# Tuning an antibody against a PAS domain protein

Our target is a PAS domain-containing protein from Alphaproteobacteria: MSRRYHQSAAMEQVMHQIVKSFHDYWTSLKGEGDVPLFLDFNIAEVPTEAVPYLSLIQVEENPRRFKYRLAGTSIAAAYSEDISGKYLDELDMGGNQKRYLEDFNRVVDSRTTNNRQESYTLEDGTRYSFEGWLFPFVGLEGKVSRIVILAVDSYNRPTSAVPCFLSSLSK

Our starting binder is an antibody Fv: VH: QITLKESGPTLVKPTQTLTLTCTVSGFSLTDRNVHWIRQPPGKALEWLGVITVLDIKYYNAAFMSRLTITKDNSKNQVVLTMNNMDPVDTATYYCARDREGTNYFEYWGQGTLVTVSS VL: DIQMTQSPSSLSASVGDRVTITCKASQDILDELAWYQQKPGKAPKLLIYDASTLETGVPDRFSGSGYGTDFTFTISSLQPEDIATYFCQQVIRLPLTFGQGTKLEIK

Predicted complex (target, then binder):
């Protein structure tokens, strides 16, 4: 067993616990369907450990845009301000905007979850990693109308938004 | 121009079945959900149910046993049927269109008052 | 079911006054709340959605705020045409539920 496997397993376990608890919740809402109704989402039923890492995106069409809605457990986050009502294409994502918007579009079009894991090696050899998950929800019309973002990092800090946190890292 | 208009009887007797028709214009029933809401005189609005663009129906559990919502996309009509009417069902009945991706009611019919009395 | 409780049930104010109405949800509804204006004999009119966003064509003297369970609707400077009943609605869970309304009158 390599050193890399041991370190990855420890970080993966922290990320796995938080992500797994929300993924189990999301799956429980889905039932026999393919995507859960947002009307069945209840913040009080979300595992408490996942709540600080949640962000909420509203999907708009014609044109397609992604509006940051912010979960009620809120953000004392990197931007240190309320970004509710801002569109993802209006945020400084440090050059990552196209990549993340591709992920959001994939979730809407495929009606499946999406995840992206990235790792960085800092100059002193420290590895820094994060994992962002996108969970789709449908409205009554059967279209994906909300996406819940769950993002965690190797420092296990609360993060209010995947786009905001990732933008800070890429600078 | 987007409109919704409720039509049907304004007076029904107890135990009778109420049938109301919502006729829509300016949009397709394949693109937007239509809800039924009622308001007893001087009281709060009560959501009755919705029929979705996919013909899925959701009903308020309080009325579910006697409520049916159907639609005909080609006629631009949504029909509410409520069995076993009682004087407490006296209310103004509205149909309303939600905002896509949400449940906010951006367009309402003018409403029709239905009185249930002998 | 999520109960929506408004306060006050009625309110008298003068033209130019700041008017505040509150709405409390029995459960956390995030920002999934609307405010409506209803004049006598008319259908409701949507004023505010997503707790704080003004519907198109609504004057900017109307505003909303809040998140979670406690919400506030404000008219910054009351006008004579604002006489109506105002009510909130949660949209996060079926059945969709409405506050009982606040009747606003001019002194």
């Amino acid at each position: 067993m390599s050193r890399r496997y041991h370190q990855s397993a420890a970080m993966e376990q922290v990320m796995h616990q938080i992500v797994k608890s929300f993924h189990d919740y999301w799956t429980s809402l889905k039932g026999e369907g393919d995507v859960p109704l947002f009307l069945d989402f209840n913040i009080a039923e979300v595992p408490t450990e996942a709540v600080p890492y949640l962000s909420l995106i509203q999907v708009e069409e014609n044109p397609r845009r992604f509006k940051y809605r912010l979960a009620g457990t809120s953000i004392a986050a990197a931007y240190s301000e309320d970004i509710s009502g801002k569109y993802l294409d209006e945020l400084d994502m440090g050059g990552n905007q196209k990549r993340y918007l591709e992920d959001f579009n994939r979730v809407v079009d495929s009606r499946t979850t999406n995840n992206r894991q990235e790792s960085y090696t800092l100059e002193d050899g420290t590895r820094y990693s994060f994992e962002g998950w996108l969970f789709p929800f449908v409205g009554l019309e059967g279209k994906v109308s909300r996406i819940v973002i769950l993002a965690v990092d190797s420092y296990n800090r609360p993060t209010s938004a995947v786009p905001c946190f990732l933008s800070s890292l890429s600078k | 121009q987007i409109t919704l208009k409720e039509s049907g009887p304004t007076l029904v007797k107890p135990t009778q079945t109420l049938t109301l028709t919502c006729t829509v214009s300016g949009f397709s029933l394949t693109d937007r959900n239509v809800h039924w809401i009622r308001q007893p005189p001087g009281k709060a609005l009560e959501w009755l149910g919705v029929i979705t663009v996919l013909d899925i129906k959701y009903y308020n559990a309080a009325f579910m046993s006697r409520l049916t919502i159907t639609k005909d996309n080609s006629k631009n009509q949504v029909v509410l049927t409520m069995n076993n009417m009682d004087p407490v069902d006296t209310a103004t009945y509205y149909c309303a269109r939600d905002r896509e991706g949400t449940n906010y009611f951006e367009y309402w019919g003018q409403g029709t008052l239905v009185t249930v009395s002998s | 079911d999520i109960q929506m409780t408004q306060s006050p049930s009625s309110l008298s104010a003068s033209v130019g006054d700041r008017v505040t109405i509150t709405c409390k949800a029995s459960q956390d509804i995030l920002d999934e709340l609307a405010w409506y204006q209803q004049k006598p004999g008319k259908a409701p009119k949507l004023l505010i959605y997503d707790a704080s966003t003004l519907e198109t064509g609504v004057p900017d003297r109307f505003s909303g705020s809040g998140y979670g369970t406690d919400f506030t609707f404000t008219i910054s400077s009351l006008q004579p045409e604002d006489i109506a009943t105002y009510f909130c609605q949660q949209v996060i869970r079926l059945p969709l539920t409405f506050g009982q309304g606040t009747k606003l009158e001019i002194k």

The site spans helices, strands and loops. It combines hydrophobic residues, including Leu39, Ile43 and Leu140, with the basic Lys67, Arg69, Lys143 and Arg146 and the acidic Glu141.

Every structure here is modelled, and every effect on binding is predicted rather than measured. Binder residues are labelled VH or VL, and unlabelled residues are the target's. Numbering runs sequentially along each chain. Each trial builds on the best design so far, the parent.

## 1. VH N33H

Under VH N33H, predicted affinity drops sharply. VH Asn33, in CDR-H1, only grazes Leu140 and Glu141, yet with histidine the antibody cannot be placed reliably. Perhaps there is little room for a ring.

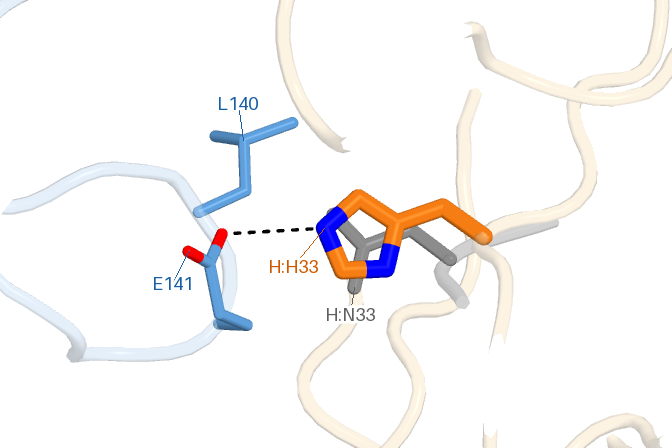
VH N33H beside Leu140 and Glu141, with the old side chain gray, the new one orange and target residues blue. Each close-up shows one of several predicted models, with close polar atoms joined by dashes; the discussion ignores those that don't recur across predictions.

## 2. VH V50S

What VH V50S does to predicted binding is reduce it greatly. VH Val50 lies at the edge of Leu140, and serine gives no dependable model of the complex. Even this light contact may need a nonpolar partner.

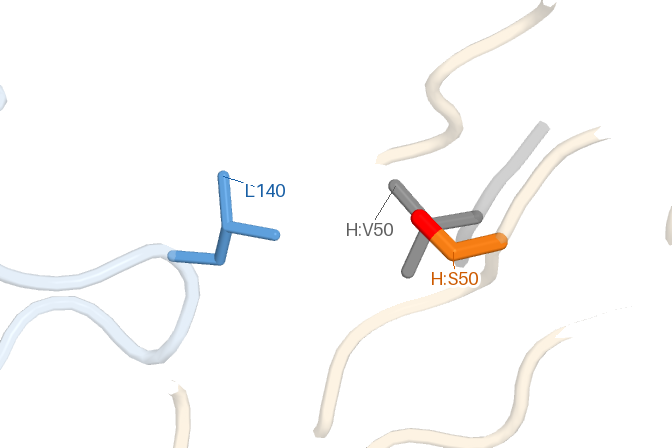
VH V50S beside Leu140.

## 3. VL I92Y/L94V

Against the target, VL I92Y/L94V is predicted to perform far worse than the parent. In CDR-L3, VL Ile92 brushes Phe38 and Leu39, while VL Leu94 rests against Leu39. The variant's placement is uncertain. Tyrosine may crowd the surface or valine may fall short of it, but we cannot separate the two.

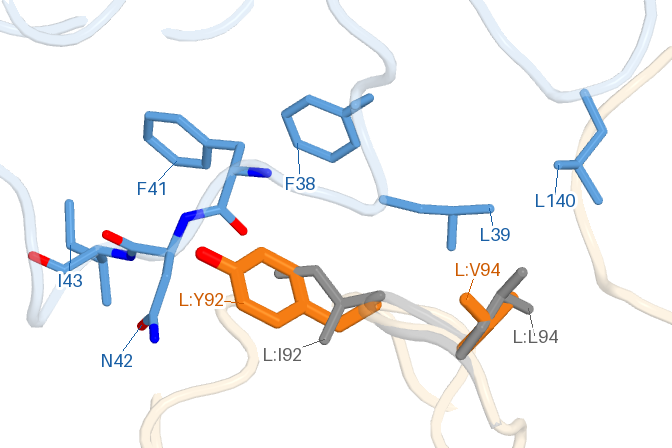
VL I92Y/L94V laid onto the parent's pose, near Phe38 and Leu39.

## 4. VL R93F

Compared with the parent, the binder carrying VL R93F shows a large loss of predicted affinity. VL Arg93, in CDR-L3, hydrogen-bonds to the backbone of Leu39 and Phe41 and lies against Asn42. A phenylalanine side chain cannot donate those bonds, which may be why no convincing complex emerges.

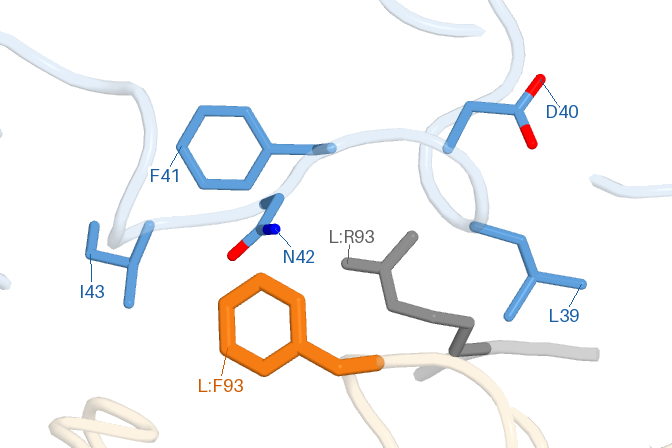
VL R93F near Leu39, Phe41 and Asn42.

## 5. VH N33W/VL D31E

Under VH N33W/VL D31E, computed affinity falls steeply. An even larger ring replaces VH Asn33 beside Leu140 and Glu141, while VL Asp31, which pairs with Arg69 from CDR-L1, keeps its charge but lengthens. The binding mode is unresolved. Crowding would fit the histidine result, though either mutation could be responsible.

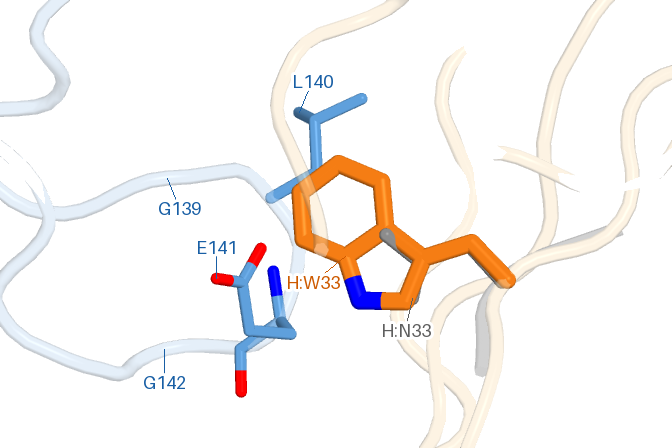
VH N33W laid onto the parent's pose, near Leu140 and Glu141.

## 6. VL R93L

What VL R93L does to modelled binding is weaken it severely. Leucine, like phenylalanine, cannot reproduce arginine's bonds to the Leu39 and Phe41 backbone, and again we get no trustworthy placement. Hydrophobic bulk alone seems insufficient here.

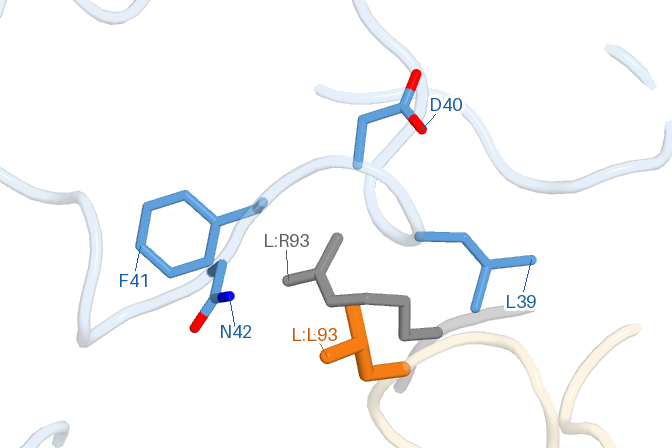
VL R93L near Leu39, Phe41 and Asn42.

## 7. VH T102E

Against the target, VH T102E is predicted to perform far better than the parent. In CDR-H3, VH Thr102 scarcely reaches Gln58 and Arg146. The longer, negative glutamate hydrogen-bonds to the first and forms a salt bridge with the second.

Those gains apparently outweigh two losses: the VL Asp50 bridge to Lys67 and the VL Arg93 bond to the Leu39 backbone. We carry this mutation forward.

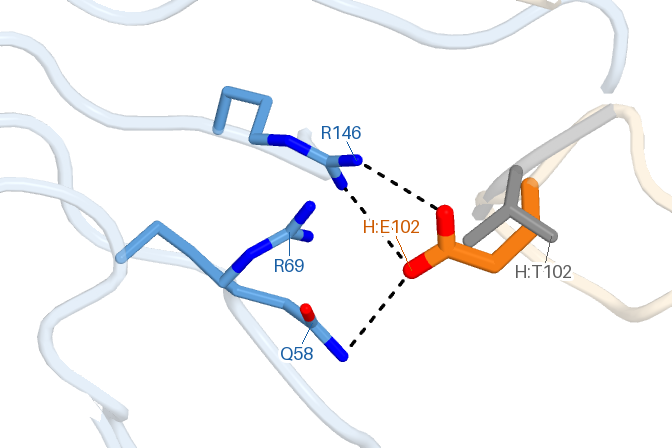
VH T102E with Gln58, Arg69 and Arg146.

## 8. VH Y104F

Compared with the parent, the binder carrying VH Y104F shows a gain in predicted affinity. This removes a hydroxyl from CDR-H3, but neither ring touches the target consistently, so the contacts do not explain the gain. The variant becomes the parent.

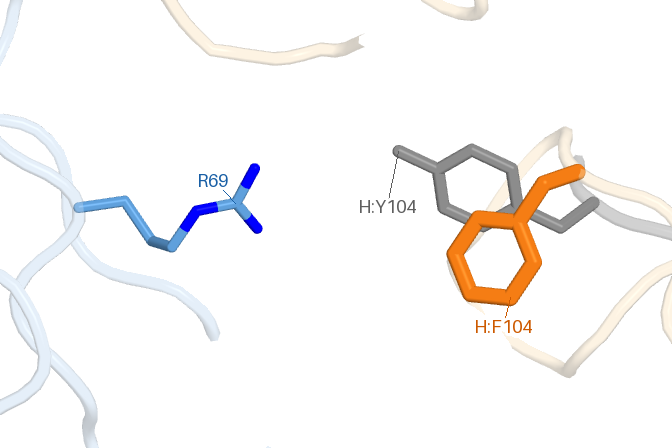
VH Y104F with Arg69.

## 9. VH E102Q/VL V91T

Under VH E102Q/VL V91T, expected affinity moves downward. VH Gln102 keeps the hydrogen bond to Gln58 but, being neutral, loses the salt bridge to Arg146. In CDR-L3, VL Thr91 skims Leu39 just as valine does. The missing charge is a plausible cause, although this pair does not isolate it.

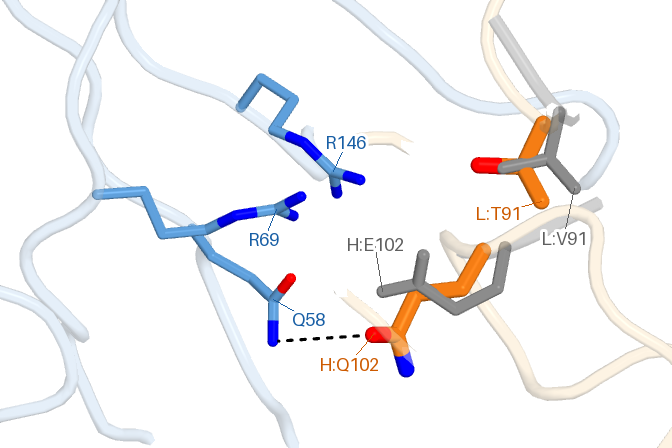
VH E102Q/VL V91T with Gln58, Arg69 and Arg146.

## 10. VH E100D/VL L30G

What VH E100D/VL L30G does to predicted binding is cut it drastically. VH Glu100, in CDR-H3, bridges to Lys143 while lying against the like-charged Glu141. VL Leu30, in CDR-L1, leans on Ile43. The variant has no reliable placement. Aspartate shortens the acid's reach and glycine removes a hydrophobic side chain, so either could hurt.

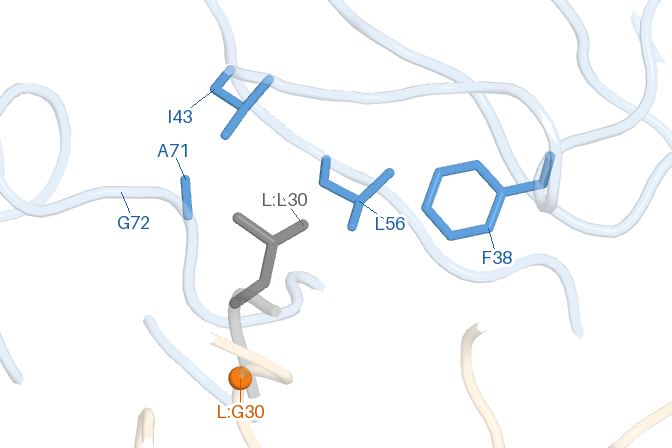
VL L30G near Phe38, Ile43 and Leu56.

## 11. VH N103T/VL V91T

Against the target, VH N103T/VL V91T is predicted to outperform the parent. In CDR-H3, VH Asn103 contacts Leu39, whereas threonine, with its methyl group, meets both Leu39 and Leu140. VL Thr91 again only skims Leu39. Elsewhere, VH Asn33 gains a hydrogen bond to Glu141, and VH Glu102 loses its bond to Gln58.

Broader packing on the leucines may help, but the credit belongs to the pair, and we keep both.

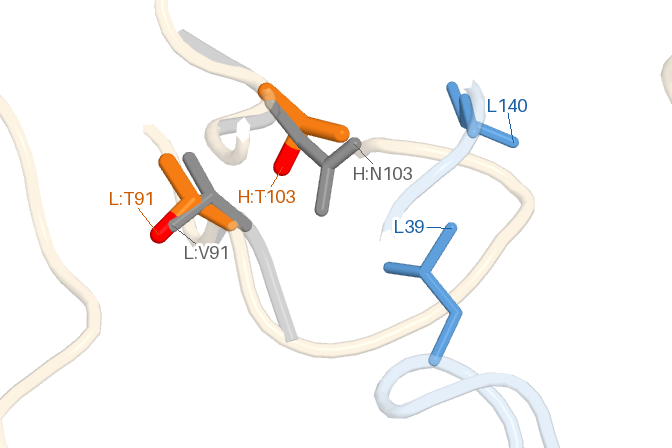
VH N103T/VL V91T with Leu39 and Leu140.

## 12. VH V53W/T103M

Compared with the parent, the binder carrying VH V53W/T103M shows a large loss of computed affinity. In CDR-H2, VH Trp53 keeps valine's contact with Glu141 and adds a hydrogen bond to its backbone. VH Met103 holds Leu140 but gives up Leu39.

Meanwhile, VH Asn33 loses its bond to Glu141, and VH Glu100 parts from both Glu141 and Lys143. The added bulk seems to disrupt more than it contributes.

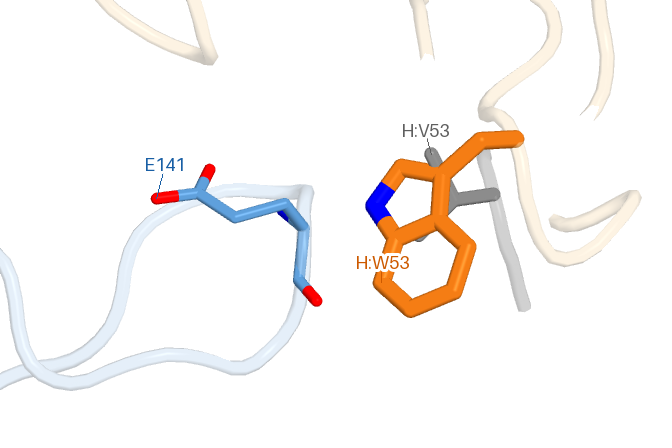
VH V53W beside Glu141.

## 13. VH T52N

Under VH T52N, predicted affinity hardly moves. In CDR-H2, threonine's packing against Leu140 gives way to a hydrogen bond from asparagine to that residue's backbone, and VH Asn33 loses its bond to Glu141. It looks like an even trade, and the parent stays.

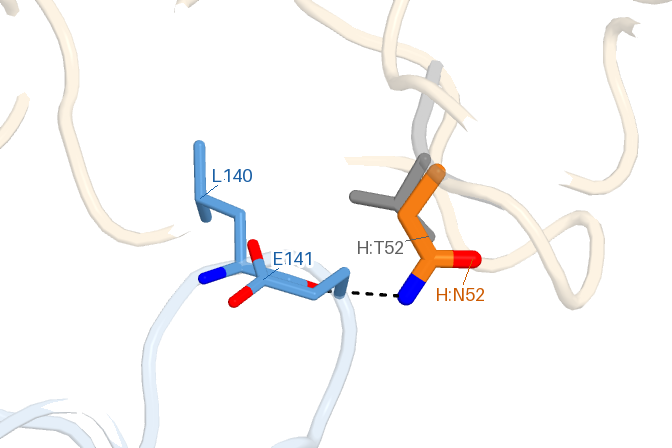
VH T52N with Leu140 and Glu141.

## 14. VL R93Y

What VL R93Y does to modelled binding is reduce it. Tyrosine still lies against Asn42, and it hydrogen-bonds to Asn42 and the Ile43 backbone, while VL Ile92 settles against Phe38. However, arginine's bond to the Phe41 backbone is gone. The new contacts apparently cannot replace what arginine offers.

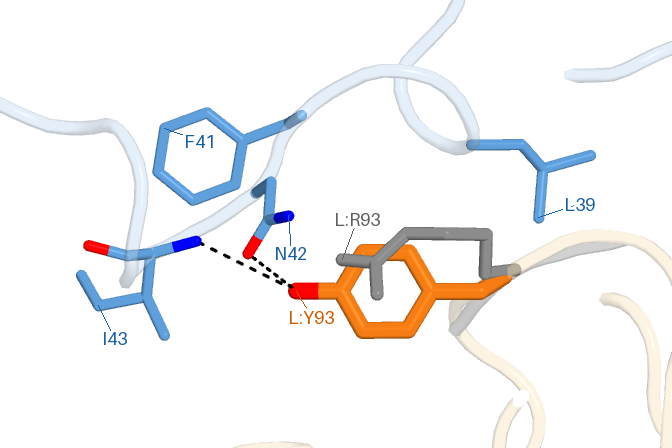
VL R93Y near Phe41, Asn42 and Ile43.

## 15. VL T53D

Against the target, VL T53D is predicted to perform on par with the parent. VL Thr53, in CDR-L2, hardly reaches Lys67, while aspartate forms a salt bridge with it. The cost of stripping water from the charges may cancel the benefit. We keep threonine.

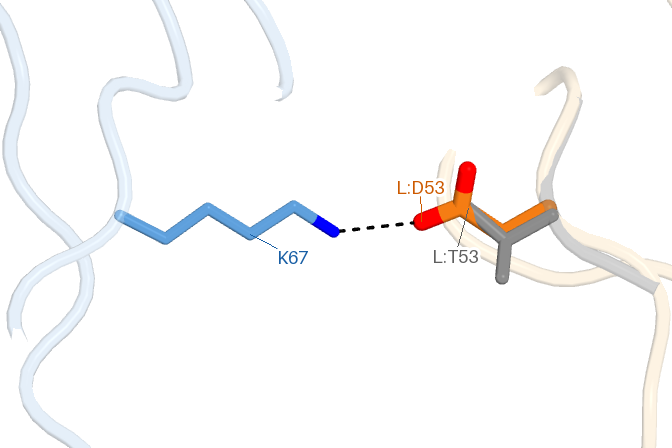
VL T53D beside Lys67.

## 16. VL I92Q

Compared with the parent, the binder carrying VL I92Q shows essentially no change in predicted affinity. Where isoleucine brushes Phe38 and Leu39, glutamine hydrogen-bonds to the backbone of Phe38 and Phe41. VL Leu30 also gains contact with Phe41, and VL Glu32 with Phe38. These extra contacts leave the flat result unexplained, and the parent stands.

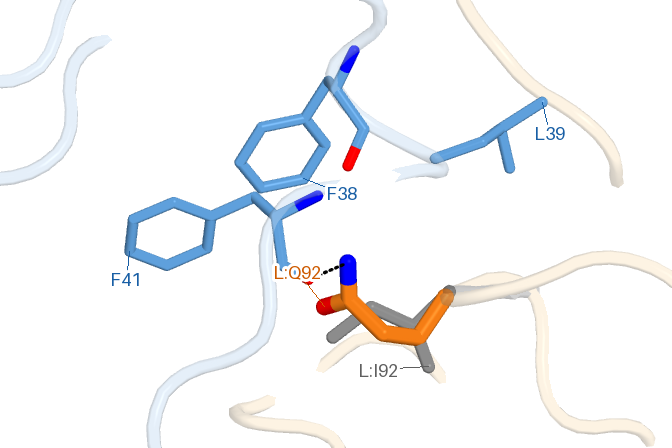
VL I92Q with Phe38, Leu39 and Phe41.

## What this target wants

The best design comes from trial 11. It carries VH T102E/N103T/Y104F and VL V91T, and is predicted to bind far better than the start.

Here is its sequence: VH: QITLKESGPTLVKPTQTLTLTCTVSGFSLTDRNVHWIRQPPGKALEWLGVITVLDIKYYNAAFMSRLTITKDNSKNQVVLTMNNMDPVDTATYYCARDREGETFFEYWGQGTLVTVSS VL: DIQMTQSPSSLSASVGDRVTITCKASQDILDELAWYQQKPGKAPKLLIYDASTLETGVPDRFSGSGYGTDFTFTISSLQPEDIATYFCQQTIRLPLTFGQGTKLEIK

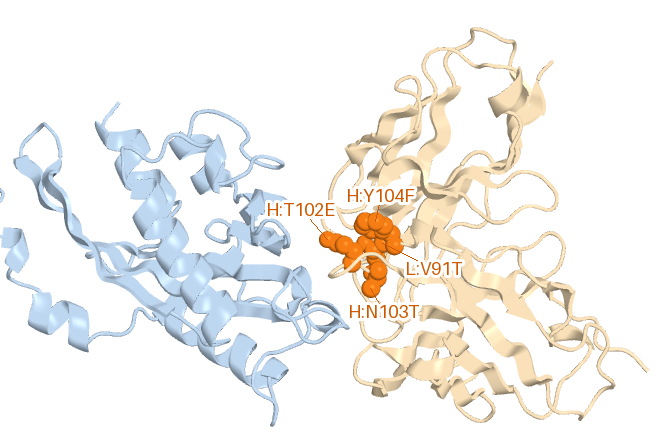
The final complex, with the target pale blue, the binder pale orange and side chains that differ from the start as orange spheres.

The predictions favor acids facing the target's basic residues. VH Glu102 at Arg146 is the clearest case. Alongside it, VH Glu100 pairs with Lys143, VL Asp31 and VL Asp50 with Arg69, and VL Glu32 with both arginines.

They also favor close packing on the hydrophobic residues. VH Val50, VH Thr52 and VH Tyr58 meet Leu140, VL Leu94 meets Leu39, and VH Thr103 spans both, while VL Leu30 covers Ile43. For hydrogen bonding, VH Asn33 and VL Arg93 are preferred over every replacement tried. VH Phe104 is favored over tyrosine without any lasting target contact.

The predictions argue against rings in place of VH Asn33, serine for VH Val50, and hydrophobic substitutes for VL Arg93. Paired mutations that shorten contacting side chains, or add bulk near Leu140 and Glu141, also fare poorly. And an extra hydrogen bond or salt bridge does not, by itself, promise stronger predicted binding.